# Reading a minibinder's interface with CheD

The target is the probable chemoreceptor glutamine deamidase CheD, from bacteria: MDDYKEKPYFLYPSALYASKEPIWITTVLGSCVAVCMWDPVLKMGGMNHYMLPYWNGNGLASPKFGNIAIDKLIKRMENLGSNRRNLIAKVFGGGEVIETTIGLFHIGDRNIKIAEELLADYRINIKGSSTGGKQGRKIYFNTYTGVVKQKFVRKQNFG

The starting design is a 76-residue minibinder: NRYTLEEIIEMFEVALIMASASFLFILEFEDDLDEEQRKEFFRNFLRVTEEIFEDFKDALRKLKEREEEEEEGEEQ

Structure prediction before any mutation:
């Protein structure tokens, strides 16, 4: 399944998706982070796209938060039949696409850090990553092969 | 203080991050989506927007409760 332009699943921010069927999942990332989770034994995978690093108990526990999104993706893979010990991860995004002196300070870095910490706690190896920097990323994840393809996004001219 | 500077910044941060993520999604994918994928985009957009709005309402409720507890304690 090498043709990632053939009708992929478009993953919206704060969503997650996993499939037994071979497909490409695509998303685009600014400061948000996607974890691509792959089961090399069953040849299936899923992806999340979280916007904020950590749900602290206030409001809805939703996949827009990294700690919730990562837990739910693992559980979704297990519900499809994966053994957690077989799962590997690849991590993308977390760019610093908006800089201010106040407030938006390092949200991309914080999103990256929560993925690294939680995946380590779950004992899931990160087998690849492209994180940080100042550019957005469009990614395509093949759920059968585990391959992730990436392009940097160049349309960031806000005058 | 009714709101700390940090609490105000966090409320705006969530809104800015969602808007930025949604705008980037539209810019990169709008022409590639078929009718059903456009419907799914709008459903997810509405869902995320509603979640963020509920988070804002919850934050405001808690701040209002904190103000009421401070006033109640002063009157006793």
């Amino acid at each position: 399944m090498d043709d990632y332009k053939e009708k992929p699943y478009f993953l919206y921010p704060s969503a997650l998706y996993a499939s037994k069927e071979p497909i490409w999942i695509t998303t685009v990332l600014g400061s948000c982070v996607a974890v691509c989770m792959w089961d090399p034994v069953l040849k299936m995978g899923g992806m999340n796209h979280y916007m904020l690093p950590y749900w602290n108990g206030n409001g809805l526990a939703s996949p827009k938060f990294g700690n919730i999104a990562i837990d739910k993706l693992i559980k979704r893979m297990e519900n499809l039949g994966s053994n957690r010990r077989n799962l590997i991860a690849k991590v993308f995004g977390g760019g610093e696409v908006i800089e201010t002196t106040i407030g938006l300070f390092h949200i991309g870095d914080r999103n990256i850090k929560i993925a690294e910490e939680l995946l380590a706690d779950y004992r899931i190896n990160i087998k690849g990553s492209s994180t940080g920097g100042k550019q957005g990323r469009k990614i395509y994840f093949n759920t059968y092969t585990g391959v992730v393809k990436q392009k940097f996004v160049r349309k960031q001219n806000f005058g | 203080n009714r709101y700390t500077l940090e609490e105000i910044i966090e409320m705006f941060e969530v809104a800015l991050i969602m808007a930025s993520a949604s705008f980037l999604f539209i810019l990169e994918f709008e022409d590639d989506l078929d009718e059903e994928q456009r419907k799914e985009f709008f459903r997810n957009f509405l869902r995320v927007t509603e979640e963020i709005f509920e988070d804002f309402k919850d934050a405001l409720r808690k701040l209002k409760e904190r103000e009421e507890e401070e006033e109640e304690g002063e009157e006793q």

Two binder helices form the starting interface. The first lies across a largely nonpolar stretch of the target that includes Phe10, Pro13, Val28, Met51 and Ile107. The second runs past the target's Tyr12 to a more polar loop carrying Asn58, Ser62 and Lys64.

All the structures and outcomes here come from computer predictions of the interface, and none is measured. Each round makes its swaps on the running best, initially the starting design, and is compared with it. Residues are the binder's unless assigned to the target.

## Round 1

What happens with serine in place of Glu28 and methionine in place of Phe45? Glu28 lies against the target's Val28 and Val153 and forms a salt bridge with its Lys138. Phe45 has no steady contact.

Prediction: Affinity decreases. The pose shifts, Met45 reaches the target's Pro13, and Ser28 holds nothing steadily. Serine's lack of reach and charge may be the cost, though the swaps cannot be separated.

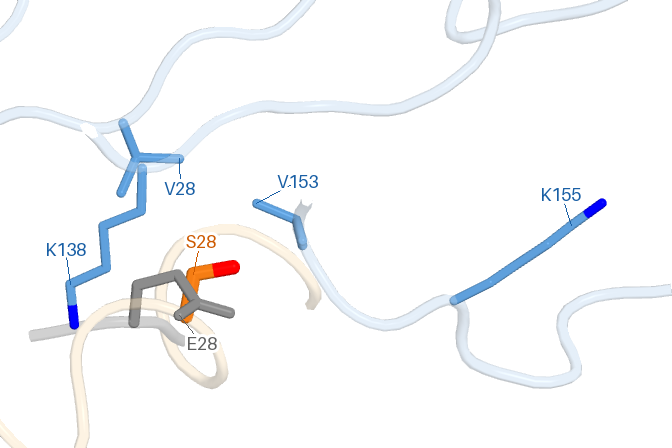
Serine in place of Glu28 near the target's Val28, Lys138 and Val153, with the old side chain gray, the new one orange and target residues blue. Throughout, dashed lines are the polar contacts of just the one model drawn; the text counts only contacts that most of the models share.

## Round 2

Neither Asp34, in the connecting loop, nor Glu40, on the second helix, holds the target steadily. What about isoleucine in place of Asp34 and lysine in place of Glu40?

Prediction: The modelled affinity decreases. Lys40 hydrogen-bonds to the target's Tyr9 and rests on its Tyr12, while Ile34 stays uninvolved. Leu24 and Glu28 lose some packing, which may outweigh the gain.

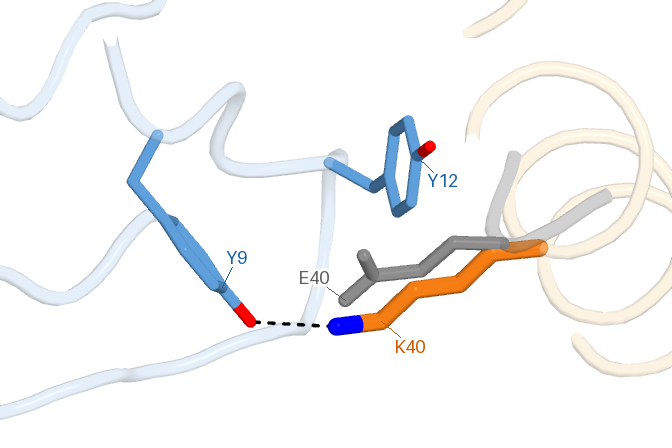
Lysine in place of Glu40, with the target's Tyr9 and Tyr12.

## Round 3

Glu51, on the second helix, touches the target's Leu60 and hydrogen-bonds to its Ser62. How does leucine in place of Glu51 fare?

Prediction: Expected affinity decreases sharply, and no reliable pose emerges. Leucine's side chain cannot hydrogen-bond, so it probably suits this polar loop poorly.

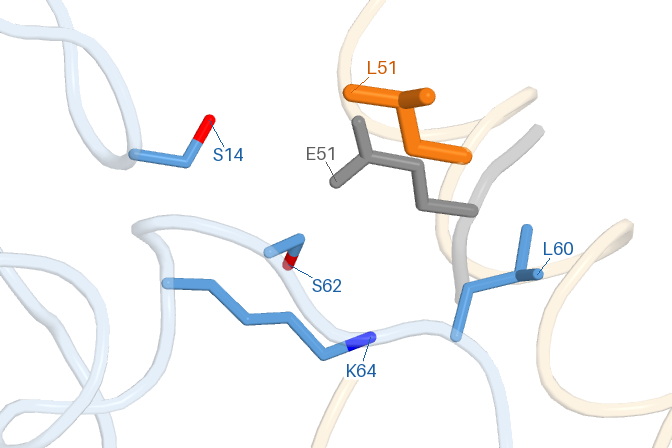
Leucine in place of Glu51, with the target's Leu60, Ser62 and Lys64.

## Round 4

Leu24, within the first helix, nestles against the target's Val28 and Leu29. What follows from proline in place of Leu24?

Prediction: Affinity decreases. The binder shifts, Pro24 meets the target's Gln156 and Phe158, and Ile17 and Ala21 lose their partners. Proline lacks the backbone hydrogen a helix needs, and distortion may compound the loss of leucine's packing.

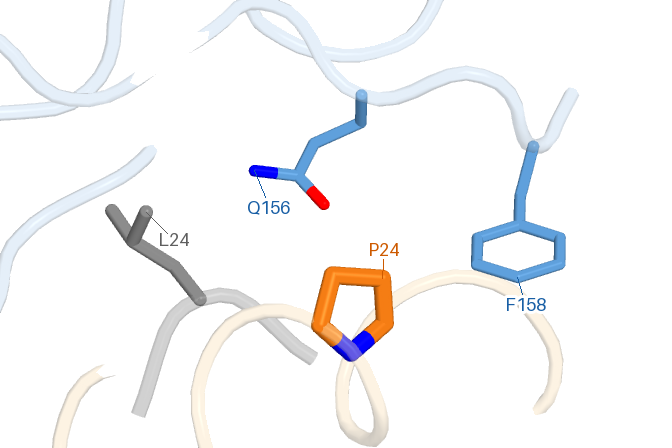
Proline in place of Leu24 near the target's Gln156 and Phe158, with the old binder laid onto the new pose.

## Round 5

Ile17 sits against the target's Met51 and Ile107, while Asp58 only grazes its Gly59. What do valine in place of Ile17 and serine in place of Asp58 do?

Prediction: Computed affinity increases, and this becomes the running best. Val17 keeps both nonpolar partners with one carbon fewer, and Ser58 hydrogen-bonds to the target's Asn58. A more comfortable fit, the new bond or both could be responsible.

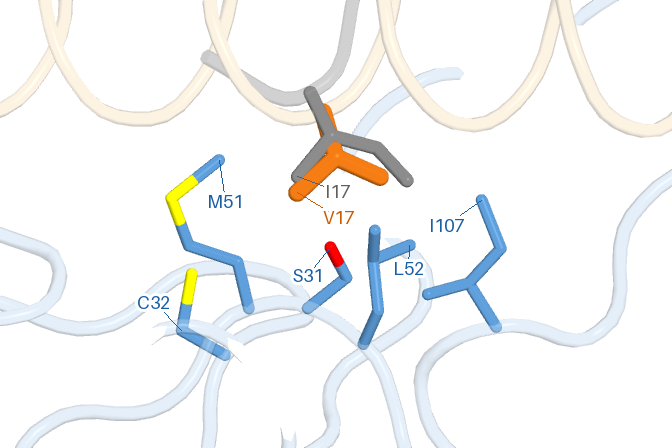
Valine in place of Ile17, with the target's Met51, Leu52 and Ile107.

## Round 6

Phe29 spans the target's Phe10, Thr26, Thr27, Val28 and Lys138. Asp55 bonds to the backbone of the target's Leu60 and pairs with its Lys64. What about aspartate in place of Phe29 and tyrosine in place of Asp55?

Prediction: Affinity decreases, and the binder adopts a different pose. Asp29 forms a salt bridge with the target's Lys138, and Tyr55 meets its Trp55, Asn58 and Phe65. These apparently fail to replace the ring's broad packing and Asp55's polar bonds.

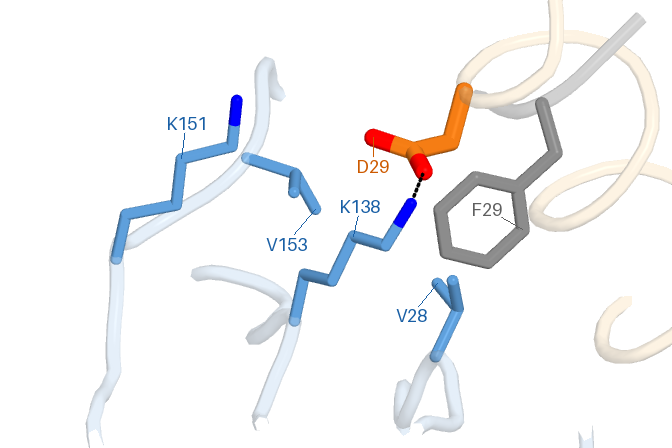
Aspartate in place of Phe29 near the target's Val28 and Lys138, with the old binder laid onto the new pose.

## Round 7

Ser20 touches the target's Ile98, and Asn44 rests on its Tyr12 while bonding to its Pro13 backbone. What comes of tryptophan in place of Ser20 and phenylalanine in place of Asn44?

Prediction: The pose shifts and modelled affinity decreases. Trp20 finds no steady partner, and Phe44 keeps the tyrosine contact without the hydrogen bond. The larger rings may push the binder out of register.

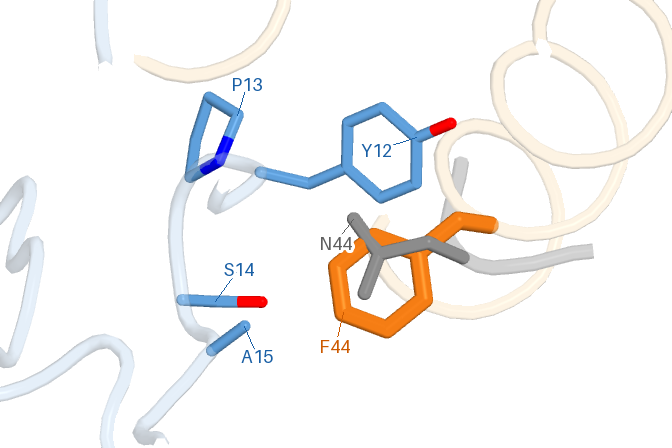
Phenylalanine in place of Asn44, with the target's Tyr12 and Pro13.

## Round 8

In the running best, Phe23 has no steady contact and Glu40 leans on the target's Tyr12. How do tryptophan in place of Phe23 and leucine in place of Glu40 compare?

Prediction: Affinity decreases. Trp23 reaches the target's Phe158, but Leu40 merely brushes its Tyr9. Asn44 loses its hydrogen bond and Ile52 its packing, suggesting a less secure second helix.

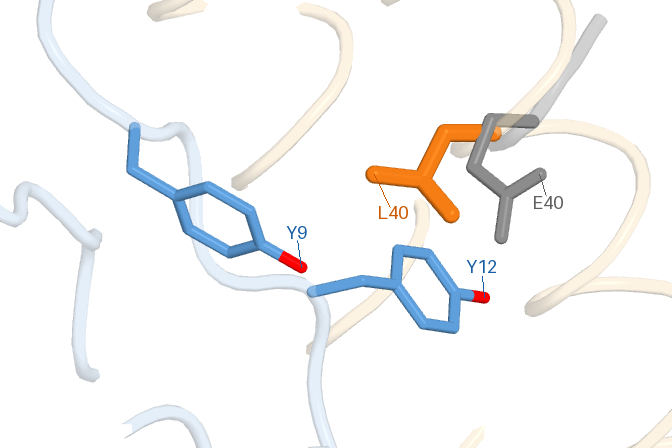
Leucine in place of Glu40, with the target's Tyr9 and Tyr12.

## Round 9

Val17 contacts the target's Met51 and Ile107. What does phenylalanine in place of Val17 do?

Prediction: There is a large decrease in computed affinity. The ring keeps the target's Ile107 but trades its Met51 for Ile98 and Leu104, and Glu28 loses a hydrogen bond. A space that accepts valine or isoleucine seems too tight for a ring.

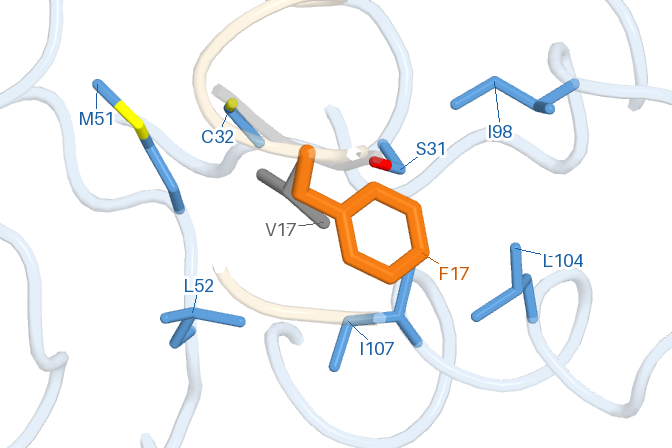
Phenylalanine in place of Val17, with the target's Met51, Ile98, Leu104 and Ile107.

## Round 10

Glu13 touches the target's Phe105 and Ile107 and pairs with its Arg110. Glu51 now pairs with the target's Lys64, besides contacting its Leu60 and Ser62. What about valine in place of Glu13 and arginine in place of Glu51?

Prediction: Affinity is essentially unchanged, and the running best stays. The pose differs, with Val13 disengaged and Arg51 only skimming the target's Lys64. The contacts do not explain this tolerance, though arginine, unlike leucine, keeps position 51 polar.

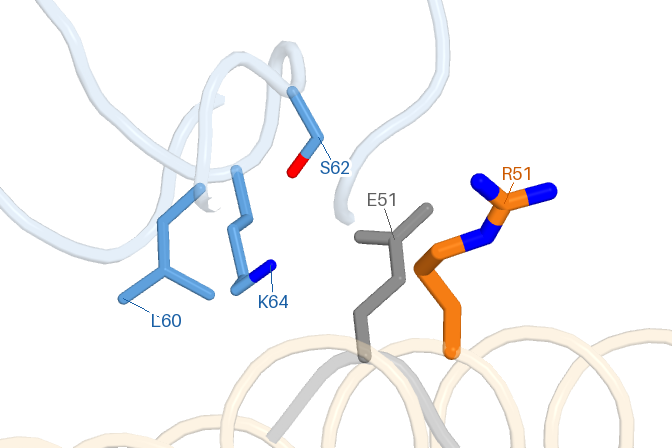
Arginine in place of Glu51, with the target's Leu60, Ser62 and Lys64.

## Round 11

Phe12 has no steady contact, whereas Phe29 covers the patch around the target's Phe10 and Val28. What happens with isoleucine in place of Phe12 and arginine in place of Phe29?

Prediction: Expected affinity decreases steeply, leaving no dependable pose. Arginine may pack poorly here and repel the target's Lys138, although losing Phe12 could also disturb the binder itself.

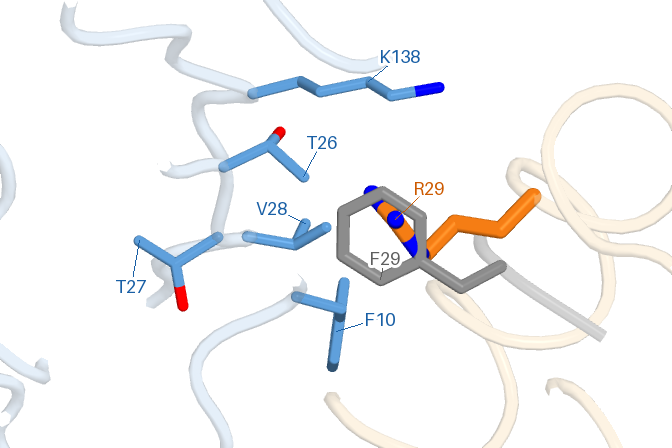
Arginine in place of Phe29, with the target's Phe10, Val28 and Lys138.

## Round 12

Leu24 meets the target's Val28 and Leu29, and Glu51 its Leu60, Ser62 and Lys64. How do aspartate in place of Leu24 and leucine in place of Glu51 fare?

Prediction: Affinity decreases greatly, and the binder cannot be placed with confidence. Leu51 alone did as much in round 3, so Asp24's share is unknown, though burying a charge against nonpolar residues is usually costly.

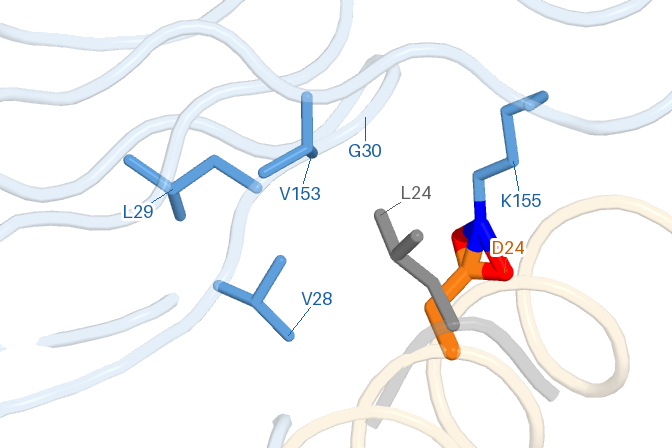
Aspartate in place of Leu24, with the target's Val28 and Leu29.

## Round 13

Phe29 lies over the target's Phe10 and nearby strand, and Ile52 against its Lys64. What about leucine in place of Phe29 and leucine in place of Ile52?

Prediction: Modelled affinity decreases markedly, with no trustworthy pose. Both positions remain nonpolar, so shape probably matters: the flat ring, isoleucine's branching or both.

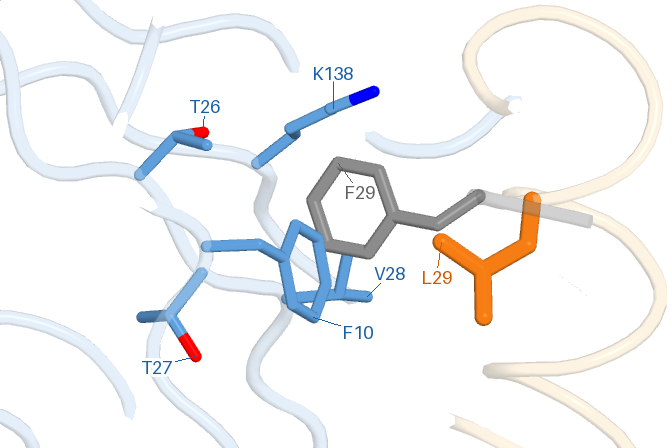
Leucine in place of Phe29, with the target's Phe10, Thr26, Thr27 and Val28.

## Round 14

Leu27, on the first helix, has no steady target contact. What follows from arginine in place of Leu27?

Prediction: Affinity increases, and Arg27 joins the running best. It lies along the target's Arg154 and hydrogen-bonds to the backbone of that residue and of Lys155. Its long reach to backbone oxygens probably outweighs the nearby positive charges.

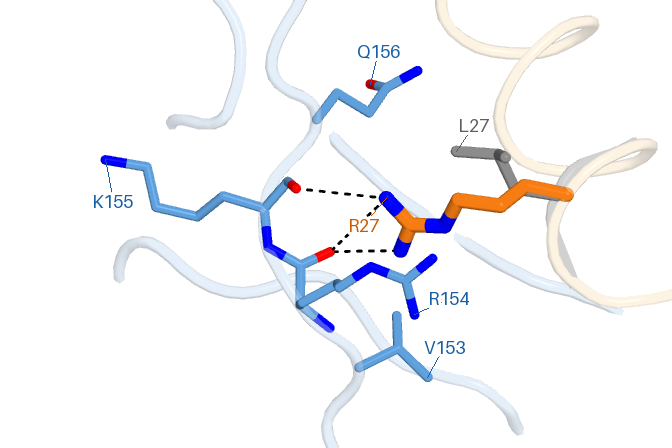
Arginine in place of Leu27, with the target's Arg154 and Lys155.

## Round 15

Ala21 sits against the target's Pro13. What does leucine in place of Ala21 do?

Prediction: Computed affinity decreases sharply. Leu21 adds the target's Val28, but Val17 and Phe23 lose packing and Glu13 its salt bridge. The extra bulk likely wedges the helix away from the surface.

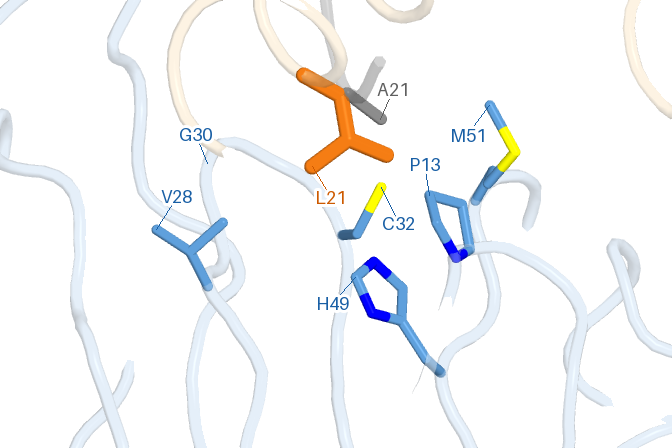
Leucine in place of Ala21, with the target's Pro13, Val28 and Met51.

## Round 16

Leu16 touches the target's Ile98, and Leu33, in the loop, its Phe10. What comes of phenylalanine in place of Leu16 and glutamate in place of Leu33?

Prediction: A large decrease in affinity accompanies a shifted pose. Glu33 stays on the target's Phe10 and pairs with its Lys138, but Phe16 only grazes its Thr100. Val17 loses both partners, which the new salt bridge seemingly cannot offset.

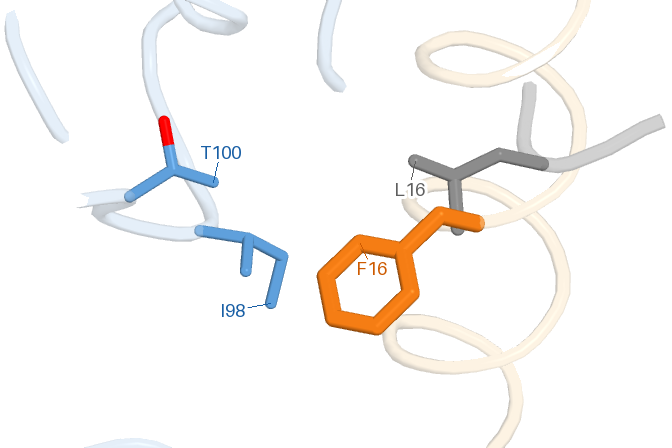
Phenylalanine in place of Leu16, with the target's Ile98 and Thr100.

## Round 17

Leu33 rests on the target's Phe10 and Ile52 on its Lys64. What about asparagine in place of Leu33 and methionine in place of Ile52?

Prediction: Expected affinity decreases heavily. Asn33 still touches the target's Phe10, Met52 turns to the target's Met51, and Glu28 loses its salt bridge. A polar group against the ring or altered packing at position 52 could be responsible.

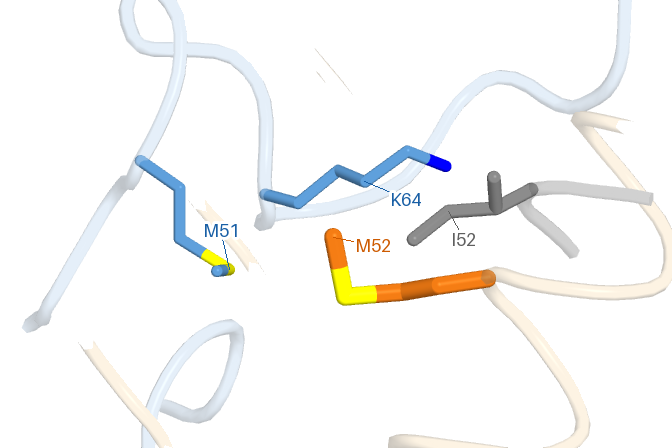
Methionine in place of Ile52, with the target's Met51 and Lys64.

## Round 18

Leu33 and Gln37 both touch the target's Phe10, and Gln37 also makes a backbone hydrogen bond with its Tyr12. How do methionine in place of Leu33 and histidine in place of Gln37 fare?

Prediction: Affinity increases, and both swaps enter the running best. The new residues preserve those contacts, while Phe25 gains the target's Phe10 and Leu11. Flexible methionine and flat histidine may let this region settle closer, though neither is tested alone.

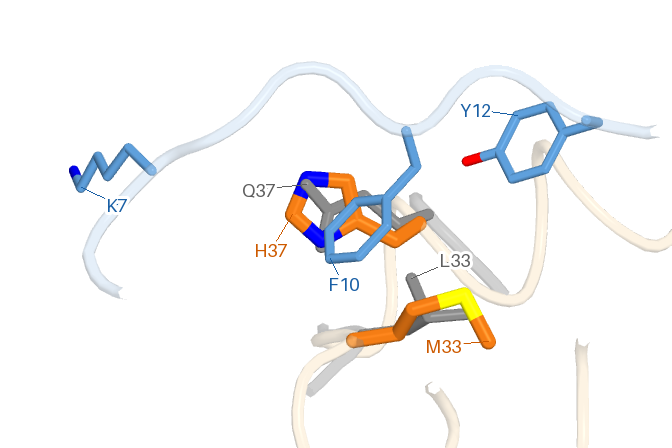
Methionine in place of Leu33 and histidine in place of Gln37, with the target's Phe10 and Tyr12.

## What the predictions favor

The overall best carries Val17, Arg27, Met33, His37 and Ser58. Its interface is confidently modelled, and its predicted affinity is far above that of the start.

Its sequence is: NRYTLEEIIEMFEVALVMASASFLFIREFEDDMDEEHRKEFFRNFLRVTEEIFEDFKSALRKLKEREEEEEEGEEQ

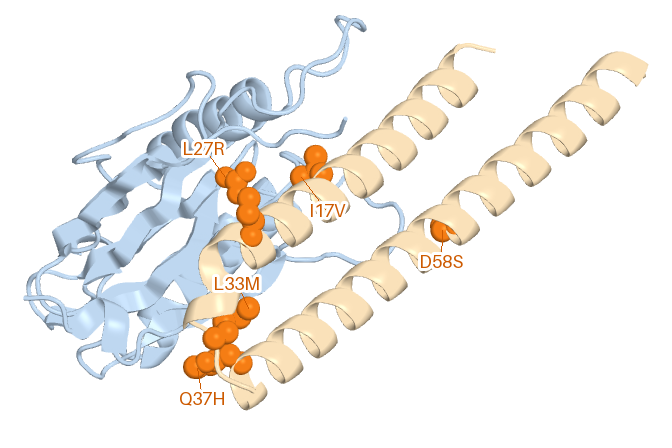
The final complex, with the target pale blue, the binder pale orange and side chains that differ from the start as orange spheres.

The predictions favor a closely fitted nonpolar face on the first helix: a compact branched residue at 17, alanine at 21, leucine at 24 and aromatic rings at 25 and 29. Phe29 is never swapped alone, but predicted affinity decreases in every design lacking it. Around the target's Phe10, a nonpolar residue at 33 is favored, with methionine and His37 the best pairing tried.

Polar side chains suit the edges. Arg27 reaches the target's backbone, Glu28 pairs with its Lys138, Asn44 bonds to its Pro13 backbone, and Glu51, Asp55 and Ser58 engage its polar loop beside the packing of Ile52. Much of this evidence comes from paired swaps, and the salt bridges at 13 and 51 appear dispensable in another pose.

The predictions argue against extra bulk at 17 or 21, proline at 24, leucine at 51, and any new contact that comes at the expense of the existing fit.